# Nanobody design against a GTP-eEF1A C-terminal domain-containing protein

A tryptophan, set in a loop beside an arginine, was the most distinctive residue of the site on this GTP-eEF1A C-terminal domain-containing protein. The site also took in valine-rich strands and a helical tyrosine.

Target sequence: MDFFLWGLKRGYVASNSKDDPAKVAASFTSQVVIMNHLGQIKNGYTPVLDCHTSHIAVKFSEILTKIDWRTGHEIEKEPKFLKNSEAAIINMTPTKPMVVEAYSAYPPLGRFAIRDMRQTVGVGVIKSVVKKDPSGAK

Starting nanobody: QVQLVESGGALVQPGGSLRLSCAASGFPFSLLIARWYRQAPGKEREWVAGMIGGLSGTSYEDSVKGRFTISRDDARNTVYLQMNSLKPEDTAVYYCNVWMPDNYWGQGTQVTVSS

Predicted complex (target, then binder):
Amino acid sequence: MDFFLWGLKRGYVASNSKDDPAKVAASFTSQVVIMNHLGQIKNGYTPVLDCHTSHIAVKFSEILTKIDWRTGHEIEKEPKFLKNSEAAIINMTPTKPMVVEAYSAYPPLGRFAIRDMRQTVGVGVIKSVVKKDPSGAK
Amino acid sequence: QVQLVESGGALVQPGGSLRLSCAASGFPFSLLIARWYRQAPGKEREWVAGMIGGLSGTSYEDSVKGRFTISRDDARNTVYLQMNSLKPEDTAVYYCNVWMPDNYWGQGTQVTVSS
């Protein structure tokens, strides 16, 4: 669908646009790995995600599951925190209009780096996206 | 839409070496968790080795540590398993797996270690 790519070609617009005809995310669920963080990451953590051309702060609304990245096995449901070298499934809410897609559907908009204080603290891919209504009904 | 193709399985003598390859199409390995599994006759499929994209980290099951090495070539979108000092108990079908966001499996490649 060229509307998706059309919004992508306007990537700088998508990071700053409220009316982009490409669907803007209300929230999305990601699989992440924490690789460079000195402390504990908890619900409410709000780092910047570098996704394609967007640089938008995104809230970790809920850490859903801690996962052993080596085996794929669930370690803990609803963990209190994440530490370095841990993987998780996280529900995320962008703080500004952000266009993303599931990695399986469109890889360039479905992968990101997690940035904090000019450092990459982790990486992730998007499993699913809940879109905003483009009609502006919200 | 992800396709994984393993190759390199063969019959080798104990103490021998073998390199398995897993070529991916549909997305780059550099952003994925790549894993090797194996299944011996009559046994459950077991995790062997893993590599995470974006980190330098690799991890291995205890019985293969020091003998097997997972690596990747991002230019060829391929993950490898170098297997050295092979033992008869390493005989199995070896499966490539990517995990993120879904599980994708290859069809497997047979490794047989026998005199």

All structures and outcomes were computed, not measured, with each effect judged by comparing predicted interfaces. Each trial made two swaps in the incumbent, the best binder so far. Residues are numbered sequentially along each chain, not by an antibody scheme.

Trial 1. The binder received asparagine in place of Leu31 and phenylalanine in place of Arg35, both in CDR1. Neither old residue had assignable contacts, because the starting nanobody could not be placed reliably on the target. The modelled interface was essentially unchanged, the placement stayed uncertain, and the swaps were dropped.

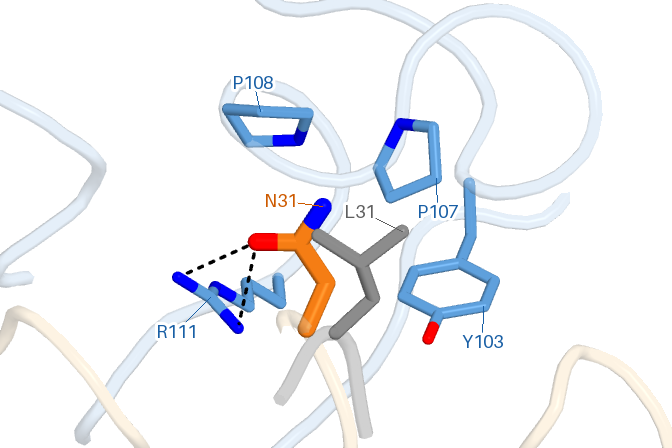
Asparagine (orange) in place of Leu31 (gray, overlaid on the new pose), with target residues Tyr103, Pro108 and Arg111 in blue. The close-ups each come from a single predicted structure, whose polar contacts are dashed; the text counts only contacts that most of the models share.

Trial 2. Tyrosine went in place of both Leu55 in CDR2 and Met100 in CDR3, neither with a known partner. This made no appreciable difference. The added aromatic rings did not settle the binder's position.

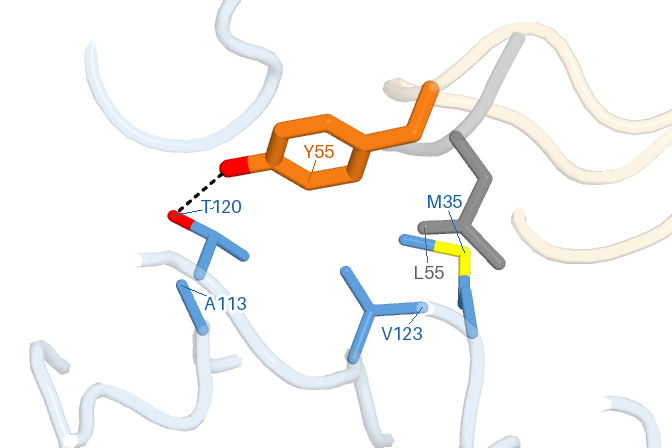
Tyrosine in place of Leu55, with the target's Met35, Ala113 and Val123.

Trial 3. Asparagine in place of Arg35 was paired with leucine in place of Tyr104 in CDR3, again with no established contacts. The modelled interface deteriorated. A charge and an aromatic ring were gone, but without a dependable pose neither loss could be blamed.

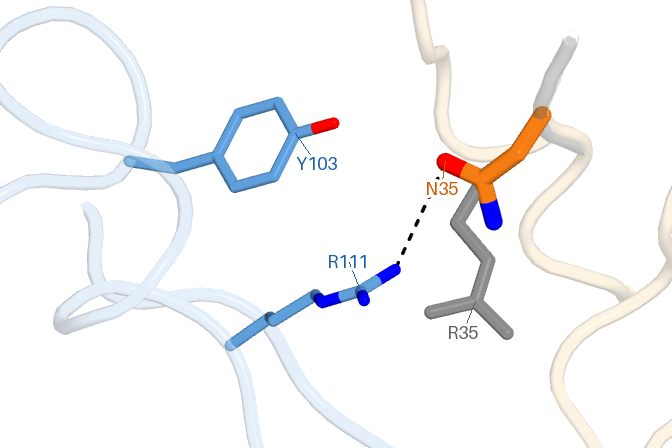
Asparagine in place of Arg35, with the target's Tyr103 and Arg111.

Trial 4. The still unplaced binder took arginine in place of Gly50 in CDR2 and threonine in place of Tyr104. The result was a poorer modelled interface, with no trustworthy contacts to explain it.

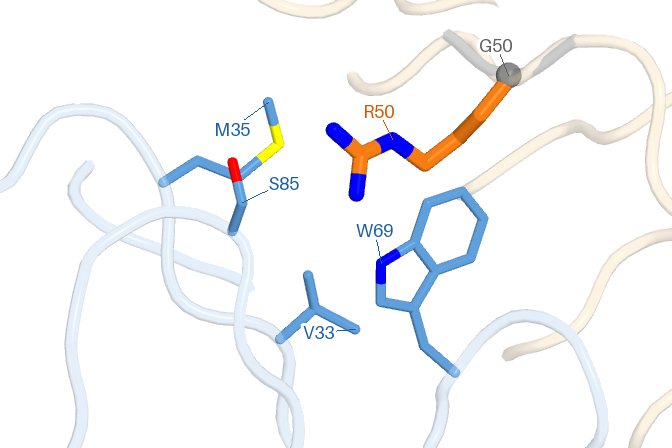
Arginine in place of Gly50, with the target's Val33, Met35 and Trp69.

Trial 5. Arginine in place of Ile52 and phenylalanine in place of Leu55 altered two aliphatic CDR2 residues whose partners were unknown. The modelled interface deteriorated, and the pose remained unresolved. A charge at position 52 may have been unwelcome, though the swaps were not separated.

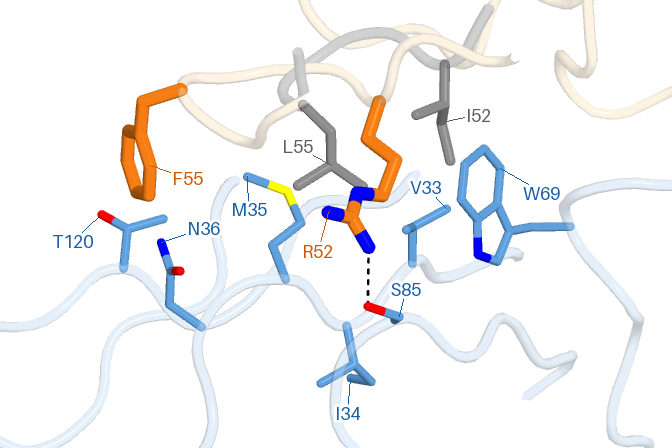
Arginine in place of Ile52 and phenylalanine in place of Leu55, with the target's Val33, Met35 and Trp69.

Trial 6. CDR1 received leucine in place of Phe27 and tryptophan in place of Arg35, neither of which had defined contacts. Here too the modelled interface deteriorated. No credible pose emerged to suggest why, and the starting nanobody remained the incumbent.

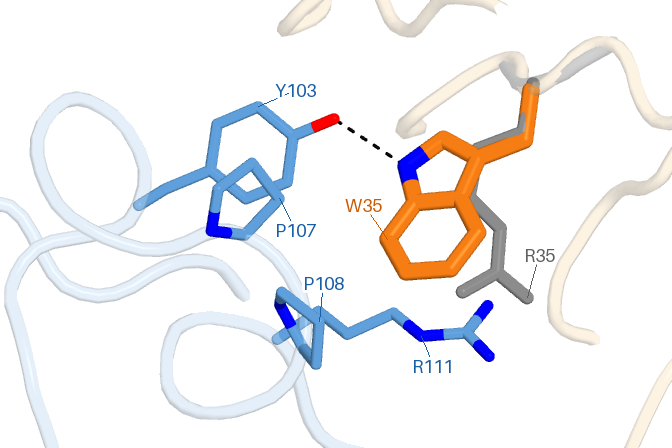
Tryptophan in place of Arg35, with the target's Tyr103, Pro107 and Arg111.

Trial 7. Proline in place of Gly53 and serine in place of Gly54 changed adjacent CDR2 residues with no known partners. The modelled interface improved, and this design became the incumbent. The binder now had a definite pose, with Pro53 against the target's Val123 and Ser54 against its Met35. Replacing two flexible glycines probably restrained the loop while adding surface for packing.

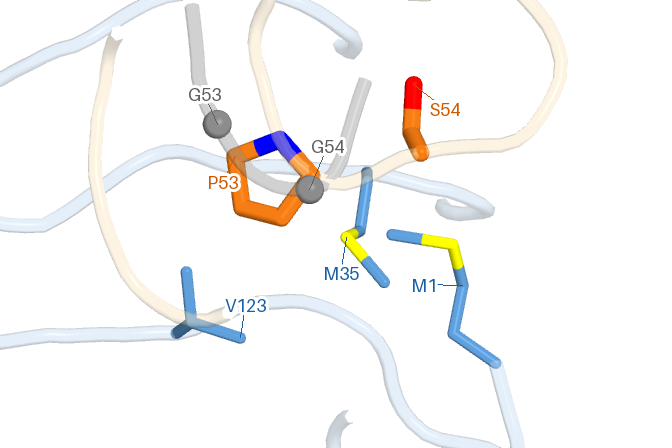
Proline in place of Gly53 and serine in place of Gly54, with the target's Met35 and Val123.

Trial 8. The swaps were valine in place of Ile33 in CDR1, which touched the target's Val33 and Trp69, and glycine in place of Pro101 in CDR3, which lay against its Val125 and Lys127. The modelled interface held level, so the incumbent stayed. The new valine kept only Trp69, while Gly101 traded proline's packing for a backbone hydrogen bond to the target's Gln31. That bond may have offset the lost nonpolar contact.

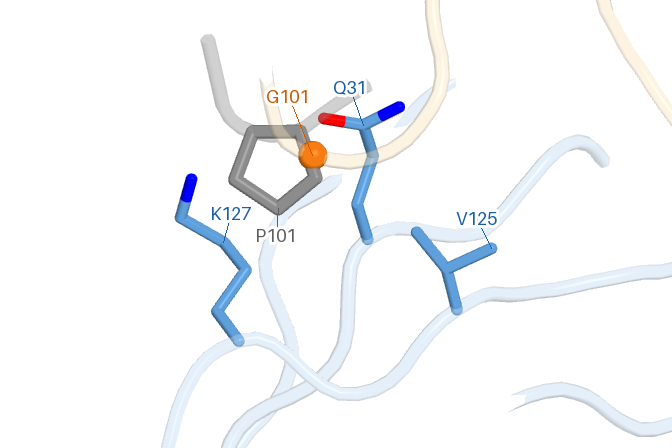
Glycine in place of Pro101, with the target's Gln31, Val125 and Lys127.

Trial 9. Phenylalanine went in place of Leu32, a CDR1 residue with no consistent contact, and aspartate in place of Ser59, which rested on the target's Trp69 and Arg70 from CDR2. The pair improved the modelled interface and was carried forward. Phe32 reached the target's Tyr103 and Val125, Asp59 kept serine's contacts and added a salt bridge to Arg70, and Pro53 picked up the target's Val33. The larger ring, the complementary charge or both could have been responsible.

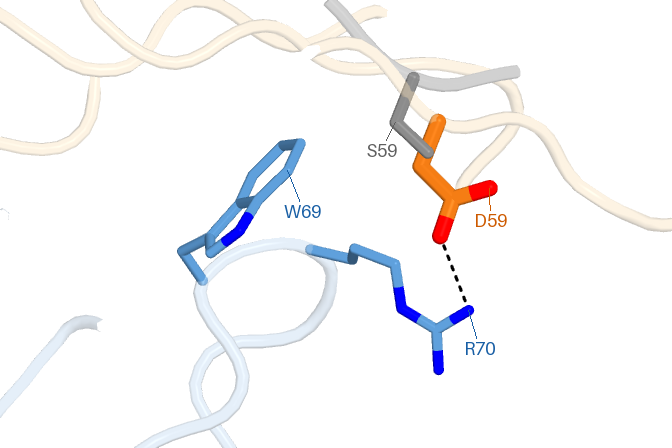
Aspartate in place of Ser59, with the target's Trp69 and Arg70.

Trial 10. Histidine in place of Leu31, which grazed the target's Val123, accompanied leucine in place of Pro53, which met its Val33 and Val123. Little changed in the quality of the modelled interface, and neither swap was kept. His31 found the target's Arg111 and Leu55 its Met35, but Leu53 had no lasting contact and Ile52 left the target's Ser85. Gains and losses apparently cancelled.

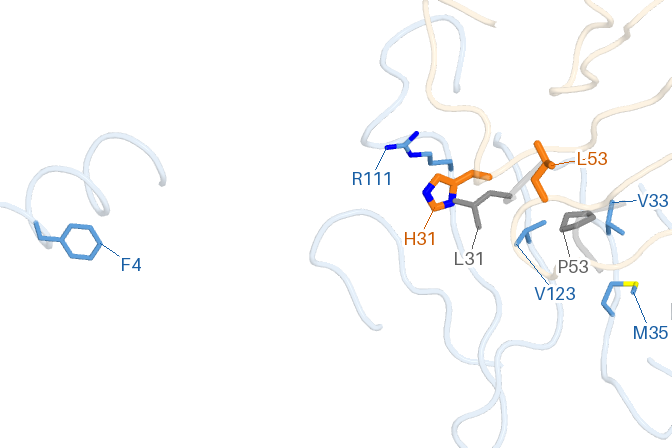
Histidine in place of Leu31 and leucine in place of Pro53, with the target's Val33, Arg111 and Val123.

Trial 11. Leucine was tried in place of both Ile52, which touched the target's Val33, Trp69 and Ser85, and Pro53, which touched Val33 and Val123. The modelled interface was about as good as before, leaving the incumbent in place. Leu52 lost Ser85, and Leu53 held neither valine. However, the pose shifted, perhaps in compensation: the binder's Tyr37 hydrogen-bonded to the backbone of the target's Thr71, and framework Trp47 leaned on the same threonine.

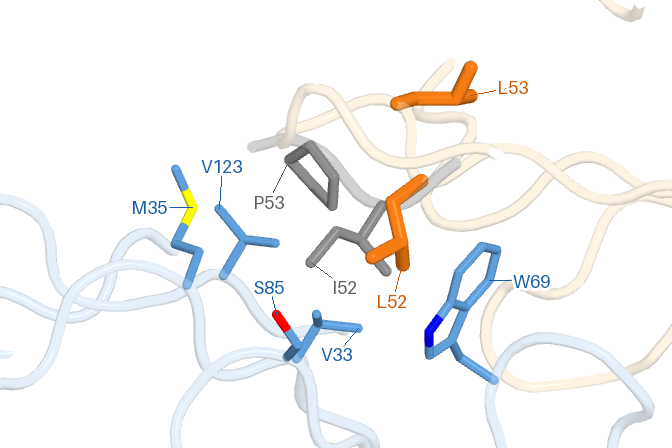
Leucine in place of both Ile52 and Pro53, with the target's Val33, Trp69, Ser85 and Val123.

Trial 12. The binder took tyrosine in place of Leu31 and threonine in place of Gly57 in CDR2, residues that only brushed the target's Val123 and Trp69, respectively. The modelled interface neither improved nor deteriorated, and the swaps were set aside. Tyr31 spread across the target's Arg111, Phe112 and Val123, and Trp99 gained its Ala87, while Thr57 stayed marginal. Ile52 lost the target's Ser85 and Pro53 its Val33, which may have balanced those gains.

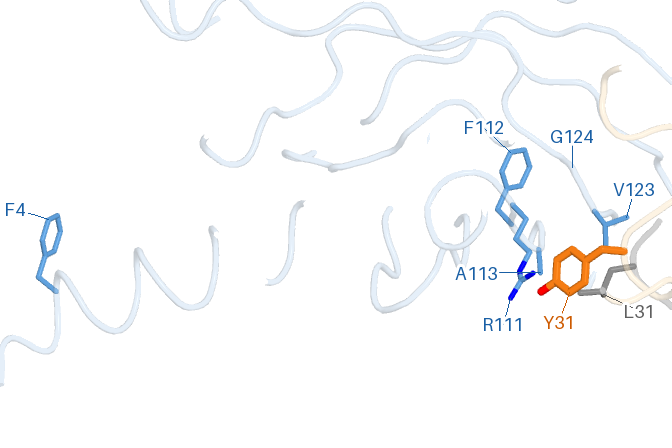
Tyrosine in place of Leu31, with the target's Arg111, Phe112 and Val123.

Trial 13. CDR3 received tyrosine in place of Met100, which touched the target's Tyr103, and glutamate in place of Pro101, which sat on its Val125 and Lys127. The modelled interface deteriorated, and the binder could no longer be placed reliably. Despite the nearby lysine, a carboxylate may have suited Val125 poorly, or a rigid ring may not have fitted where flexible methionine did.

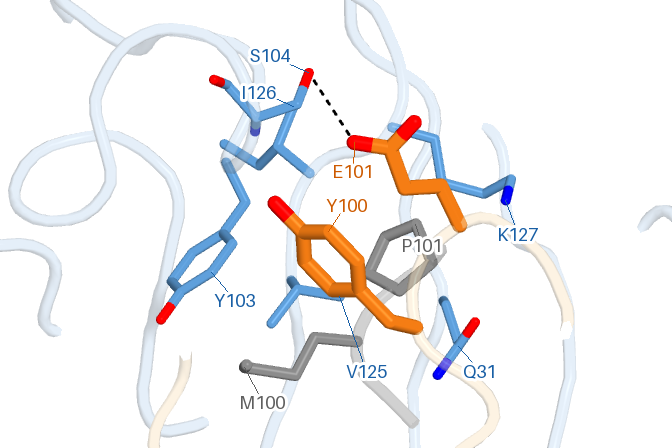
Tyrosine in place of Met100 and glutamate in place of Pro101, with the target's Tyr103, Val125 and Lys127.

Trial 14. Tyrosine in place of Leu31, which skimmed the target's Val123, was combined with valine in place of Pro101, still on its Val125 and Lys127. The modelled interface improved greatly, giving a new incumbent. Tyr31 again covered the target's Arg111, Phe112 and Val123. Val101 retained proline's packing and added a backbone hydrogen bond to the target's Gln31, plausibly because valine has the amide hydrogen that proline lacks. The binder's Met100 left Tyr103 and gained Gln31 and Val32 on the target, and its Pro28 reached Arg111, while its Arg35 and Pro53 lost packing against Arg70 and Val33, respectively. Tyr31 had brought no net gain in trial 12, which pointed toward valine or the combination, but neither swap was tested alone.

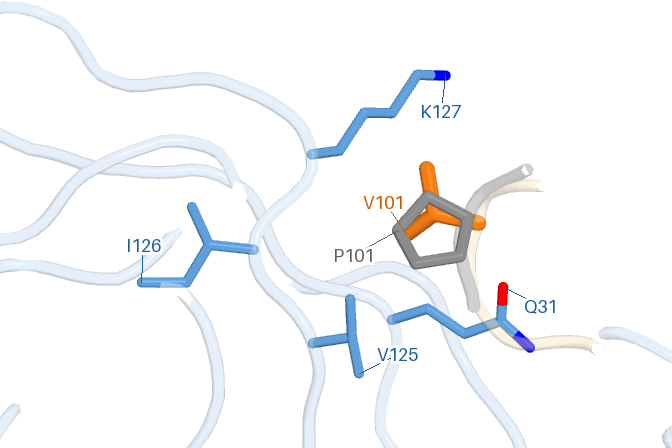
Valine in place of Pro101, with the target's Gln31, Val125 and Lys127.

Trial 15. Aspartate went in place of Ile33, which lay against the target's Val33 and Trp69, and leucine in place of Tyr104, which scarcely reached its Tyr103. A sharp deterioration of the modelled interface followed, and the pose became uncertain. Burying a charge against two hydrophobic residues was a likely cause, although the earlier pairs that removed Tyr104 had also fared badly.

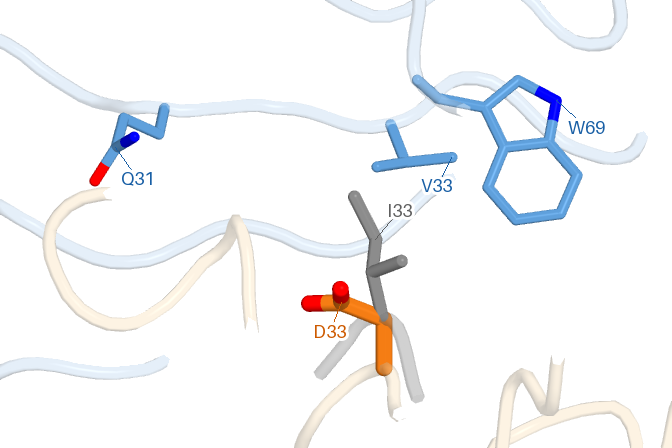
Aspartate in place of Ile33, with the target's Gln31, Val33 and Trp69.

Trial 16. Threonine in place of Tyr31, which covered the target's Arg111, Phe112 and Val123, came with glutamine in place of Gly50, which lightly touched its Trp69. The modelled interface deteriorated severely, leaving no dependable pose. Threonine was probably too short to replace the ring's contacts, and glutamine may have crowded Trp69.

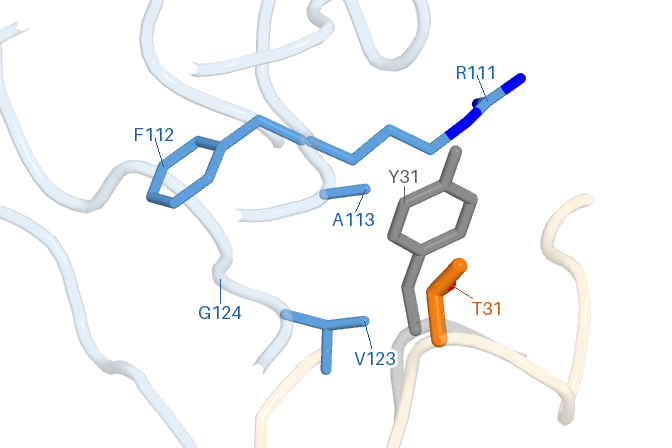
Threonine in place of Tyr31, overlaid on the earlier pose, with the target's Arg111, Phe112 and Val123.

Trial 17. The swaps were leucine in place of Phe29, a CDR1 residue with no persistent contact, and glycine in place of Ser54, which rested on the target's Met35. The modelled interface improved, and both were kept. Leu29 likewise had no regular partner, and Gly54 only grazed Met35. Pro53 regained the target's Val33, while Phe32 lost its Val125. These contacts did not explain the gain, though they suggested that Ser54 had been dispensable.

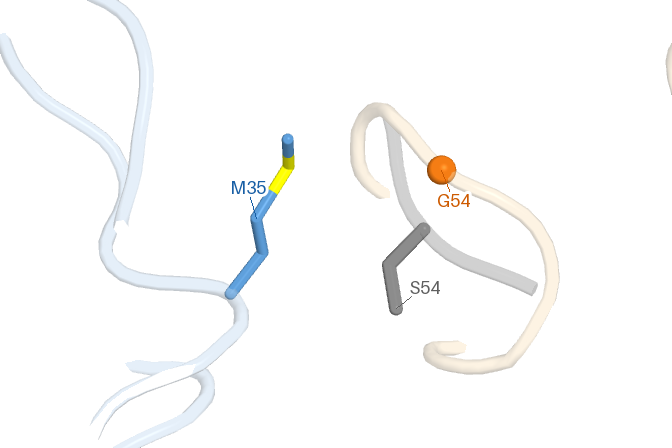
Glycine in place of Ser54, with the target's Met35.

The design from trial 17 was the best overall, with a confidently predicted interface greatly improved over the start. It carried Leu29, Tyr31, Phe32, Pro53, Asp59 and Val101, and position 54 had returned to glycine.

Final nanobody: QVQLVESGGALVQPGGSLRLSCAASGFPLSYFIARWYRQAPGKEREWVAGMIPGLSGTDYEDSVKGRFTISRDDARNTVYLQMNSLKPEDTAVYYCNVWMVDNYWGQGTQVTVSS

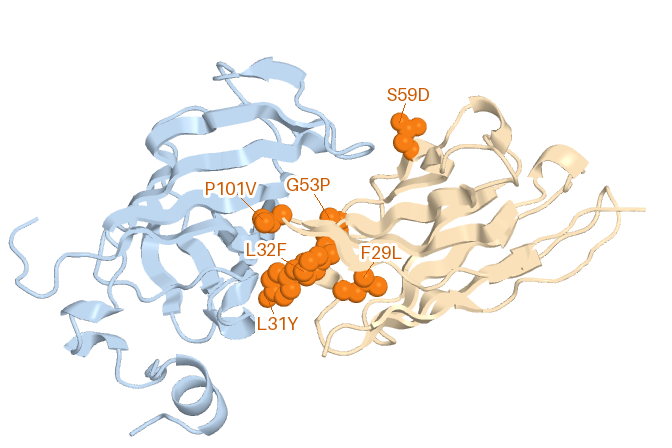
The whole final complex, with the target in pale blue, the binder in pale orange and side chains that differ from the start as orange spheres.

The predictions favored a mostly hydrophobic binder face with a few well-placed polar contacts. Aliphatic side chains at binder positions 33 and 52 met the target's Trp69 and Val33, and the binder's Trp99 also lay against Trp69. The neighbouring Arg70 of the target paired with an acidic residue at binder position 59, while its backbone hydrogen-bonded to the binder's Arg35 and Trp47.

Across the rest of the site, the favored binder had aromatic rings at 31 and 32, the first over the target's Arg111, Phe112 and Val123 and the second on its Tyr103. It had proline at 53, though leucine was tolerated, and a flexible methionine at 100 spanning the valine-rich strands. At 101, valine offered both nonpolar packing and a backbone hydrogen bond to the target's Gln31.

The predictions disfavored designs with a charge at binder position 33, 52 or 101, a long side chain at 50, a small polar residue in place of Tyr31, or the loss of Tyr104. Because every swap came with a partner, each of these preferences remained an inference.